Client: The target is single-stranded DNA-binding protein from Helicobacter sp.: MNSVHLIGNLTRDVEAKTLSSGAKVAKLSLAINRYRKGASGRTENETCFIEAECWGRTAETASTFLKRGSKVAVSGFLKQESWQDKNGNNRSKLFIFAEKIEFLSTKSNSNARAQQSNAAQELPHKPPQEILVEFVEDEIPF

My starting nanobody, numbered sequentially along the chain, is: QVQLVESGGGLVQPGRSLRLSCAASGYTSSVILFAWYRQAPGKQRELVASIIIGGDTHYADSVKGRFTISRDNGKNTVYLQMNSLKPEDTAVYYCNVDDKDYWGQGTQVTVSS

The two are predicted to dock like this:
């Protein structure tokens, strides 16, 4: 069995291209946070960085609607790519082949247009204290 | 160790049909992308059709509506149903996997009276 299900945020904009075969492919650079209690009882975040790759209509949709910071759920499987670099060294990486992507970012565009003049009176300014999802742009190891 | 074996080519009259197949054997990972290319004498190899593991397809304009690409993921096999064949479809047909520079021997399709 090879099955992966992750929730994370894009660390940069979607990278998309059309191959010579006409197939569309998109790369999503993801930060995956794991929230846990440390030995002191304090909240600790462990962040993993991984790339997900999607193809076809999923790639079109991802490139149209996702941007740096977007939150997504990705379902798919692990795939390994291996190659030899220009110095003759063997290289490999793991990535997720994304079979399904769910868009979890929500922003109210109707609220933004109608409520911009009233934004000071009603701000949904609520950080989720139980869920510490941290977007760590300064810690993207490539 | 990886082998691509194309089959199903032949000599047919214009307006007839052929079905090509290509089995990817020795391939240990899932094939994400299958594609059919063709090369006529003196011409560059050109895309005919492609299909990804999720089923999305792409066709060259010259074959759209006449050719249908399909795949069997359990057998790592790709098919090309070619209907309403024309002399312009005469070529050696090759399958390709995962956009790699790795090619089989191809199968000859000849459409002539």
């Amino acid at each position: 069995m090879n099955s992966v299900h992750l929730i994370g945020n894009l660390t940069r904009d979607v990278e998309a291209k059309t191959l010579s075969s006409g197939a569309k492919v998109a790369k999503l650079s993801l930060a995956i946070n794991r929230y846990r209690k440390g030995a002191s009882g304090r909240t600790e975040n462990e962040t993993c960085f991984i790339e997900a790759e999607c193809w076809g209509r999923t790639a079109e949709t991802a490139s149209t609607f996702l941007k740096r910071g977007s939150k997504v759920a990705v379902s798919g499987f692990l795939k390994q790519e291996s190659w030899q670099d220009k110095n003759g060294n063997n290289r490999s990486k793991l990535f997720i082949f994304a079979e399904k992507i769910e868009f979890l970012s929500t922003k109210s565009n109707s609220n933004a247009r109608a409520q911009q003049s009233n934004a000071a009176q009603e701000l949904p300014h609520k950080p989720p204290q139980e869920i510490l999802v941290e977007f760590v742009e300064d810690e993207i190891p490539f | 160790q990886v082998q691509l074996v194309e089959s199903g080519g032949g000599l047919v009259q214009p307006g007839r049909s052929l079905r090509l197949s290509c089995a990817a054997s020795g391939y240990t990972s899932s094939v994400i992308l299958f594609a059919w290319y063709r090369q006529a004498p003196g011409k560059q190899r050109e895309l005919v059709a492609s299909i990804i593991i999720g089923g999305d397809t792409h066709y060259a304009d010259s074959v759209k509506g006449r050719f249908t690409i399909s795949r069997d993921n359990g057998k790592n096999t790709v098919y090309l149903q070619m209907n309403s064949l024309k002399p312009e479809d005469t070529a050696v047909y090759y399958c390709n996997v995962d956009d790699k520079d790795y090619w089989g021997q191809g199968t000859q399709v000849t459409v002539s009276s």

Consultant: Every structure and binding outcome here is a computer prediction, not a measurement.

Client: State whether p.Ile52Leu with p.Asp99Glu is favourable or unfavourable for binding.

Consultant: Unfavourable, as predicted. In the starting design, our incumbent, CDR2 Ile52 rests against target Trp55 and CDR3 Asp99 against target Leu19. Both substitutions are conservative, yet the mutant has no reliable pose, and neither can be blamed alone.

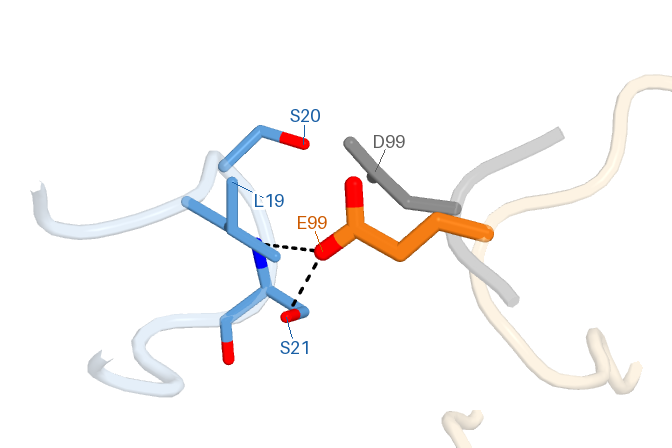
Binder p.Asp99Glu near target Leu19, Ser20 and Ser21, with the old side chain gray, the new one orange and the target blue. In every panel, a dashed line is a polar contact in that particular model; only those that persist from model to model count as bonds in the text.

Client: Give me a call on p.Ser50Thr, p.Ile52Val and p.Asp99Tyr: keep, cut, or indifferent?

Consultant: Cut; predicted binding worsens sharply, with no dependable placement. The incumbent's Ser50, in CDR2, hydrogen-bonds to the backbone of target Ser21. Threonine might crowd that spot, valine shortens the reach toward target Trp55, and tyrosine adds bulk by target Leu19; any could matter.

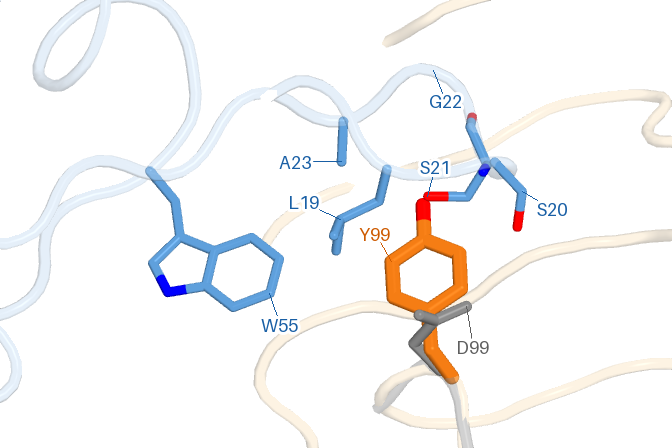
Binder p.Asp99Tyr, overlaid on the incumbent's pose, near target Leu19, Ser20 and Ser21.

Client: Explain briefly how p.Ile53Pro with p.Asp56Asn changes binding.

Consultant: It severely erodes predicted binding, leaving the pose uncertain. In the incumbent's CDR2, Ile53 touches target Phe97 and Asp56 hydrogen-bonds to the backbone of target Arg57. Proline may distort the loop, while asparagine gives up a charged acceptor.

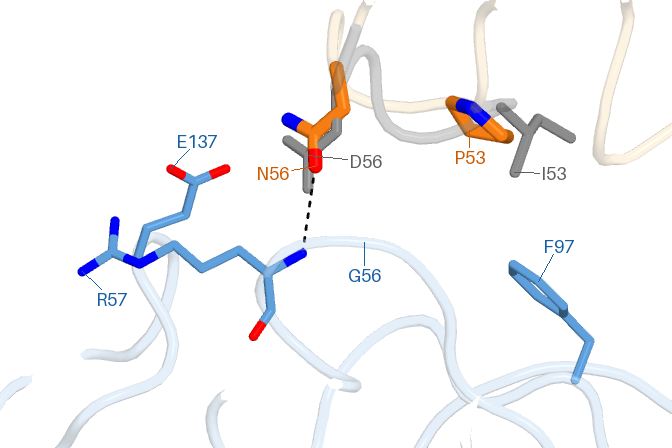
Binder p.Ile53Pro and p.Asp56Asn with target Gly56, Arg57 and Phe97.

Client: Is p.Lys100Arg favourable or unfavourable?

Consultant: Neither; it looks neutral in the prediction. Neither basic side chain at this CDR3 position keeps steady contact with the target. Framework Tyr37 gains a hydrogen bond to target Ser20, but the incumbent stays.

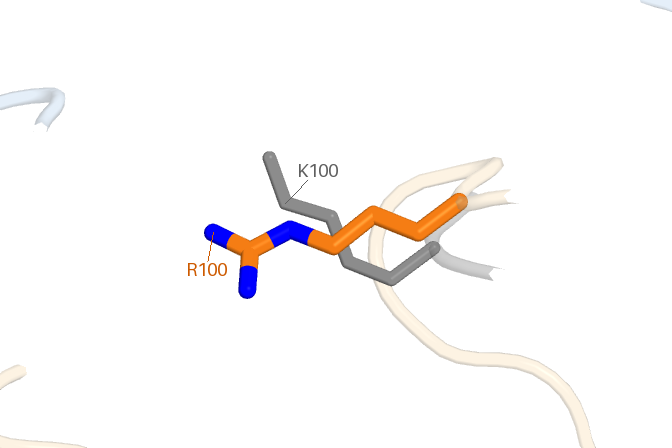
Binder p.Lys100Arg, with no target residue close enough to draw.

Client: Keep, cut, or indifferent on p.His58Tyr?

Consultant: Indifferent; predicted binding is about flat. The CDR2 histidine lies against target Gly22, and the larger tyrosine also covers target Ala23, without earning a place in the incumbent.

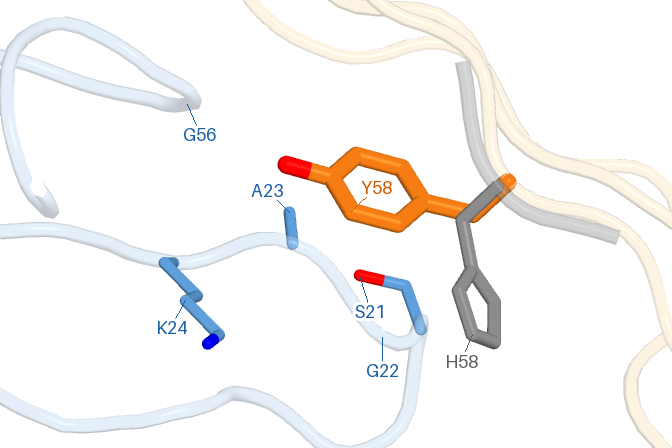
Binder p.His58Tyr beside target Gly22 and Ala23.

Client: How does p.Asp56Glu change binding?

Consultant: It boosts predicted binding and becomes the incumbent. Glutamate keeps the hydrogen bond to the target's Arg57 backbone and now nestles against target Gly56 and Arg57. The extra methylene probably lets the carboxylate reach its partner more comfortably. The bond from binder Tyr37 to target Ser20 also appears.

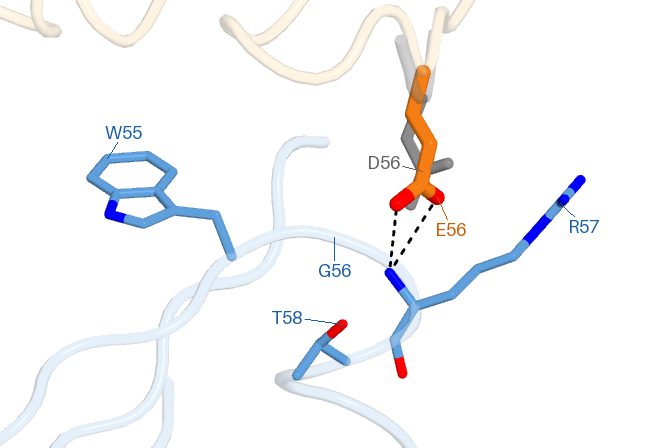
Binder p.Asp56Glu beside target Gly56 and Arg57.

Client: Is p.Leu33Tyr with p.Glu56Asn favourable or unfavourable?

Consultant: Strongly unfavourable in the prediction, with no trustworthy pose. CDR1 Leu33 sits against target Ala23 and Trp55, where tyrosine may be too large. Asparagine also removes the carboxylate that bonds to target Arg57, so the cause is unresolved.

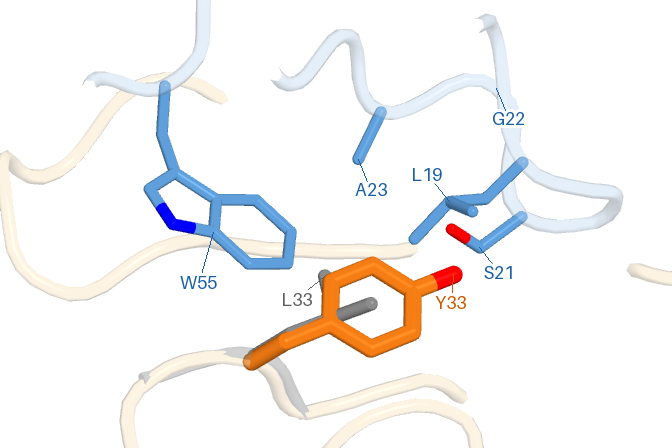
Binder p.Leu33Tyr, overlaid on the incumbent's pose, near target Ala23 and Trp55.

Client: Your call on p.Ile53Leu with p.His58Tyr?

Consultant: Keep both; predicted binding improves, giving a new incumbent. Leu53 retains target Phe97 and adds target Phe77, a natural match of aliphatic chain and aromatic rings. Tyr58 again extends to target Ala23. Its earlier neutrality points toward the leucine, but that was before Glu56, and the two may cooperate.

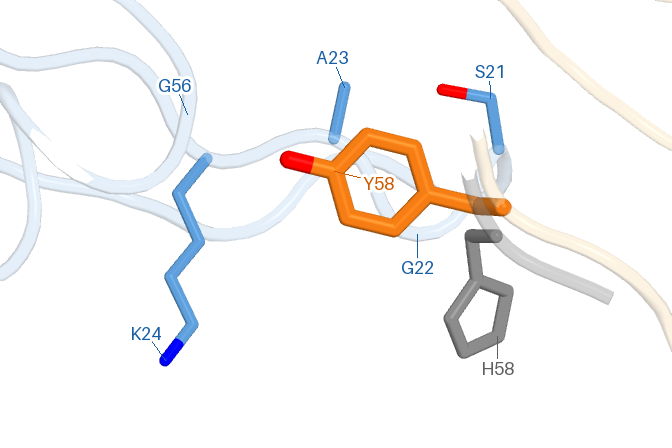
Binder p.His58Tyr near target Ser21, Gly22 and Ala23.

Client: What does p.Glu56Thr do to binding?

Consultant: It erodes predicted binding heavily. Threonine loses both the contact with target Gly56 and the bond to the target's Arg57 backbone, probably because it is short and uncharged. Binder Ser50 also stops resting against target Ser21. New contacts, from binder Ser29 to the target's Gln80 backbone and binder Ile52 to target Ala23, do not compensate.

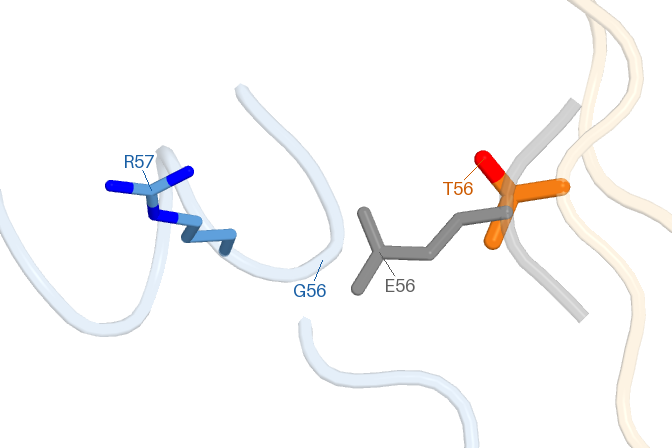
Binder p.Glu56Thr with target Gly56 and Arg57.

Client: Is p.Ile32Gly favourable or unfavourable?

Consultant: Very unfavourable, by prediction. CDR1 Ile32 lies among target Trp55, Lys79, Phe95 and Phe97, and with glycine no convincing pose remains. As a lone substitution, it suggests that this mostly aromatic patch needs hydrophobic filling, though glycine may also loosen the loop.

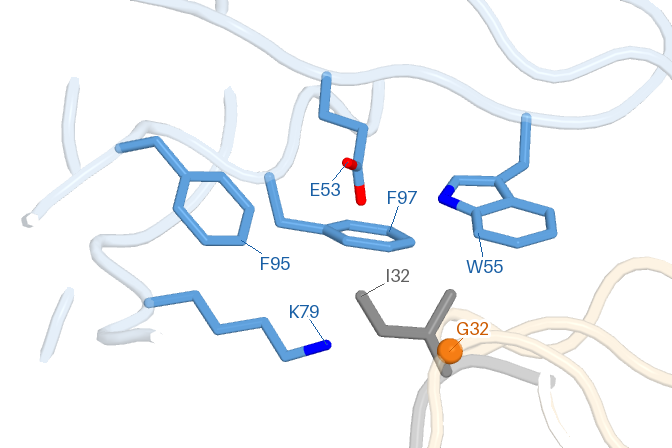
Binder p.Ile32Gly amid target Trp55, Lys79, Phe95 and Phe97.

Client: Keep, cut, or indifferent on p.Leu33Gln, p.Ile52His and p.Tyr58Trp?

Consultant: Cut; predicted binding falls steeply and the placement is unreliable. The incumbent's Leu33 and Ile52 both touch target Trp55, which may dislike polar replacements. Tryptophan might also be oversized beside target Gly22 and Ala23.

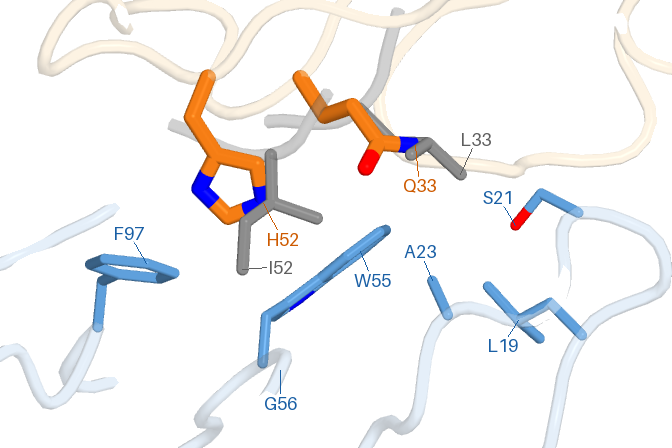
Binder p.Leu33Gln and p.Ile52His around target Ala23 and Trp55.

Client: How does p.Ile52Tyr with p.Glu56Ser change binding?

Consultant: It greatly weakens predicted binding, and the pose shifts. Tyr52 keeps target Trp55 and adds target Gly56, but Ser56 holds nothing steadily. Binder Tyr37 and Ser50 lose their bonds to target Ser20 and Ser21, and binder Ile32 leaves target Phe95. Binder Asp98 gains a salt bridge to target Lys79, and binder Asp99 a bond to target Ser20, which evidently fall short.

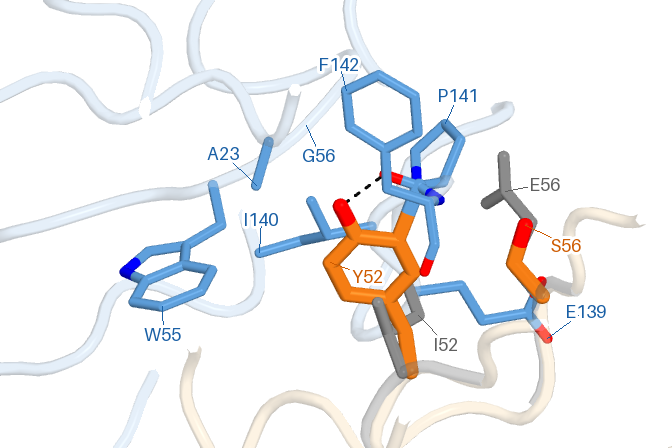
Binder p.Ile52Tyr and p.Glu56Ser near target Trp55 and Gly56, with the incumbent overlaid on the mutant's pose.

Client: Are p.Leu33Tyr, p.Ser50Asn and p.Tyr58Arg together favourable or unfavourable?

Consultant: Markedly unfavourable in the prediction, without a settled pose. The original residues all meet the target's stretch from Ser21 to Ala23, with binder Leu33 also touching target Trp55. Larger or longer side chains may crowd that stretch, but their effects cannot be separated.

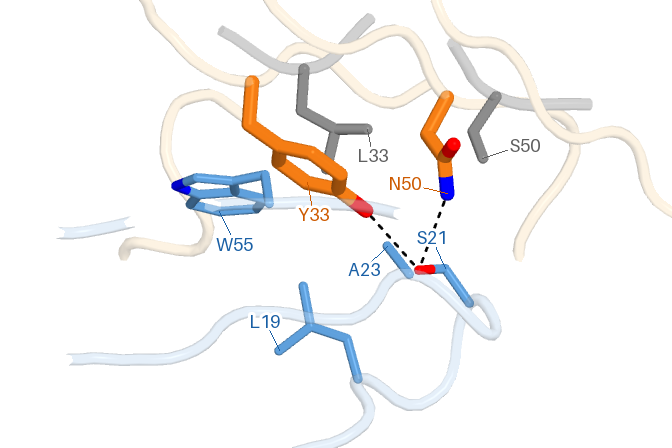
Binder p.Leu33Tyr and p.Ser50Asn near target Ser21, Ala23 and Trp55.

Client: Your call on p.Leu33Val with p.Gly54Asn?

Consultant: Keep; predicted binding improves, and both enter the incumbent. Val33 holds target Trp55 and trades target Ser21 for Ala23. CDR2 Asn54 only grazes target Trp55, where glycine had no steady contact. Binder Ile52 gains target Ala23 and binder Asp99 bonds to target Ser20 and Ser21, while binder Ile32 loses target Phe95. The smaller valine may allow closer seating, though it is not tested alone.

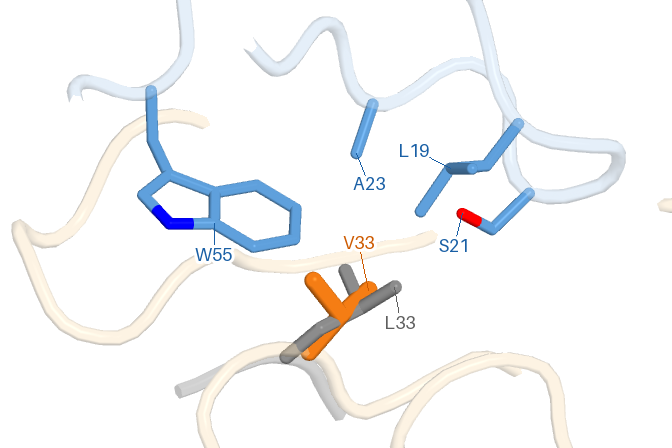
Binder p.Leu33Val near target Ser21, Ala23 and Trp55.

Client: How do p.Asp98Tyr, p.Asp99Pro and p.Lys100Arg change binding?

Consultant: They boost predicted binding, and all join the incumbent. In CDR3, Asp98 and Lys100 had no steady partners; now Tyr98 lies against target Leu19 and Trp55, and Arg100 against target Trp83. Pro99 meets target Glu81, giving up aspartate's contacts with target Leu19, Ser20 and Ser21, and binder Ile32 loses target Phe97. Burying more hydrophobic surface plausibly outweighs those losses. Arginine was neutral alone earlier, so it may depend on its new neighbours.

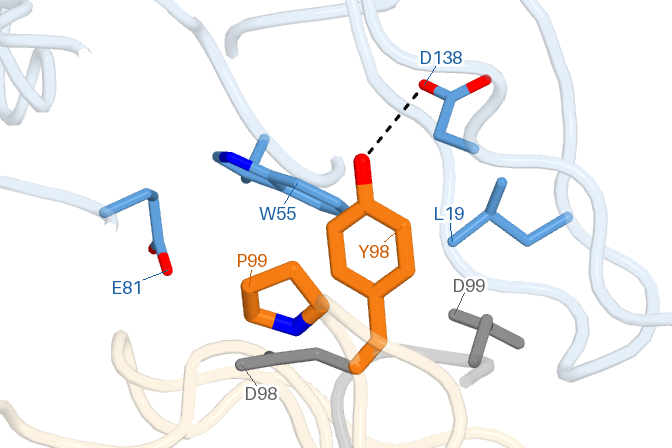
Binder p.Asp98Tyr and p.Asp99Pro near target Leu19, Trp55 and Glu81, with the previous incumbent overlaid on the mutant's pose.

Client: Is p.Ile52Leu with p.Glu56Lys favourable or unfavourable?

Consultant: Highly unfavourable as modelled, and the binder sits differently. Position 52 leaves target Ala23 and Trp55 for target Pro141, while Lys56 finds no steady partner. Lysine cannot accept glutamate's hydrogen bond and may be repelled by target Arg57, though the leucine could contribute too.

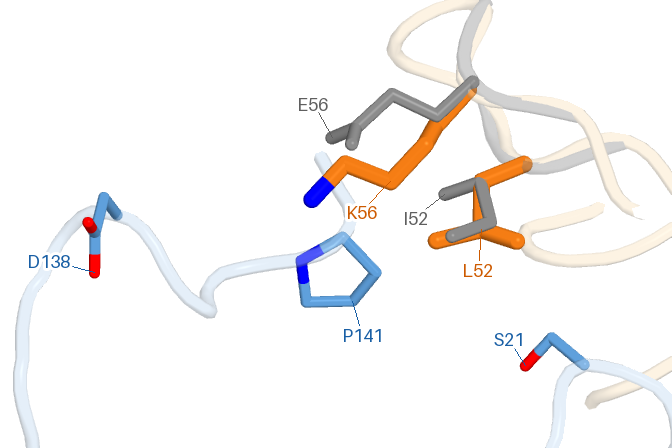
Binder p.Ile52Leu and p.Glu56Lys with target Ser21, Asp138 and Pro141, the incumbent overlaid on the mutant's pose.

Client: Which design is best overall?

Consultant: The incumbent carrying p.Leu33Val, p.Ile53Leu, p.Gly54Asn, p.Asp56Glu, p.His58Tyr, p.Asp98Tyr, p.Asp99Pro and p.Lys100Arg. Its predicted binding is far better than the starting design's, with a confidently modelled interface: QVQLVESGGGLVQPGRSLRLSCAASGYTSSVIVFAWYRQAPGKQRELVASIILNGETYYADSVKGRFTISRDNGKNTVYLQMNSLKPEDTAVYYCNVYPRDYWGQGTQVTVSS

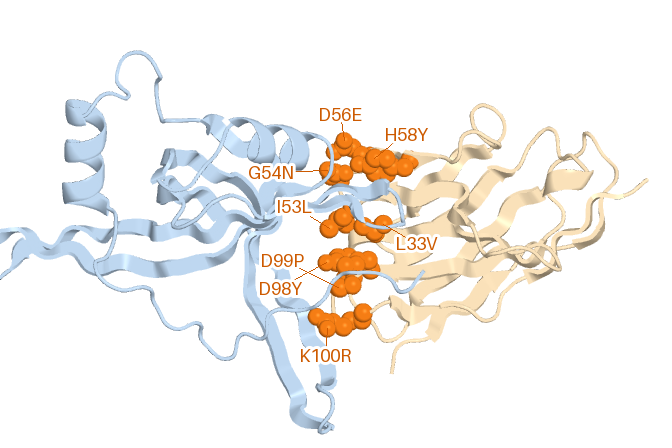
The final complex, target pale blue and binder pale orange, with side chains that differ from the start as orange spheres.

Client: What does this target want from a binder?

Consultant: The predictions favour hydrophobic cover for target Trp55, from binder Ile32, Val33, Ile52 and Tyr98, with binder Leu53 against target Lys79 and Phe97. They favour glutamate at binder position 56, reaching the target's Arg57 backbone. Around that core, binder Tyr37 and Ser50 hydrogen-bond to the target's Ser20 and Ser21 loop, framework Leu47 and Tyr58 lie alongside, and binder Ser29 and Ser30 bond to target Lys79. Binder Pro99 and Arg100 extend the interface to target Glu81 and Trp83.

The clearest things to avoid are stripping the side chain from binder Ile32 and losing the acid at position 56. Bulky or polar residues at binder position 33, and any replacement tried for Ile52 or Ser50, also fare poorly in the predictions, but only in combinations, so those warnings are less certain.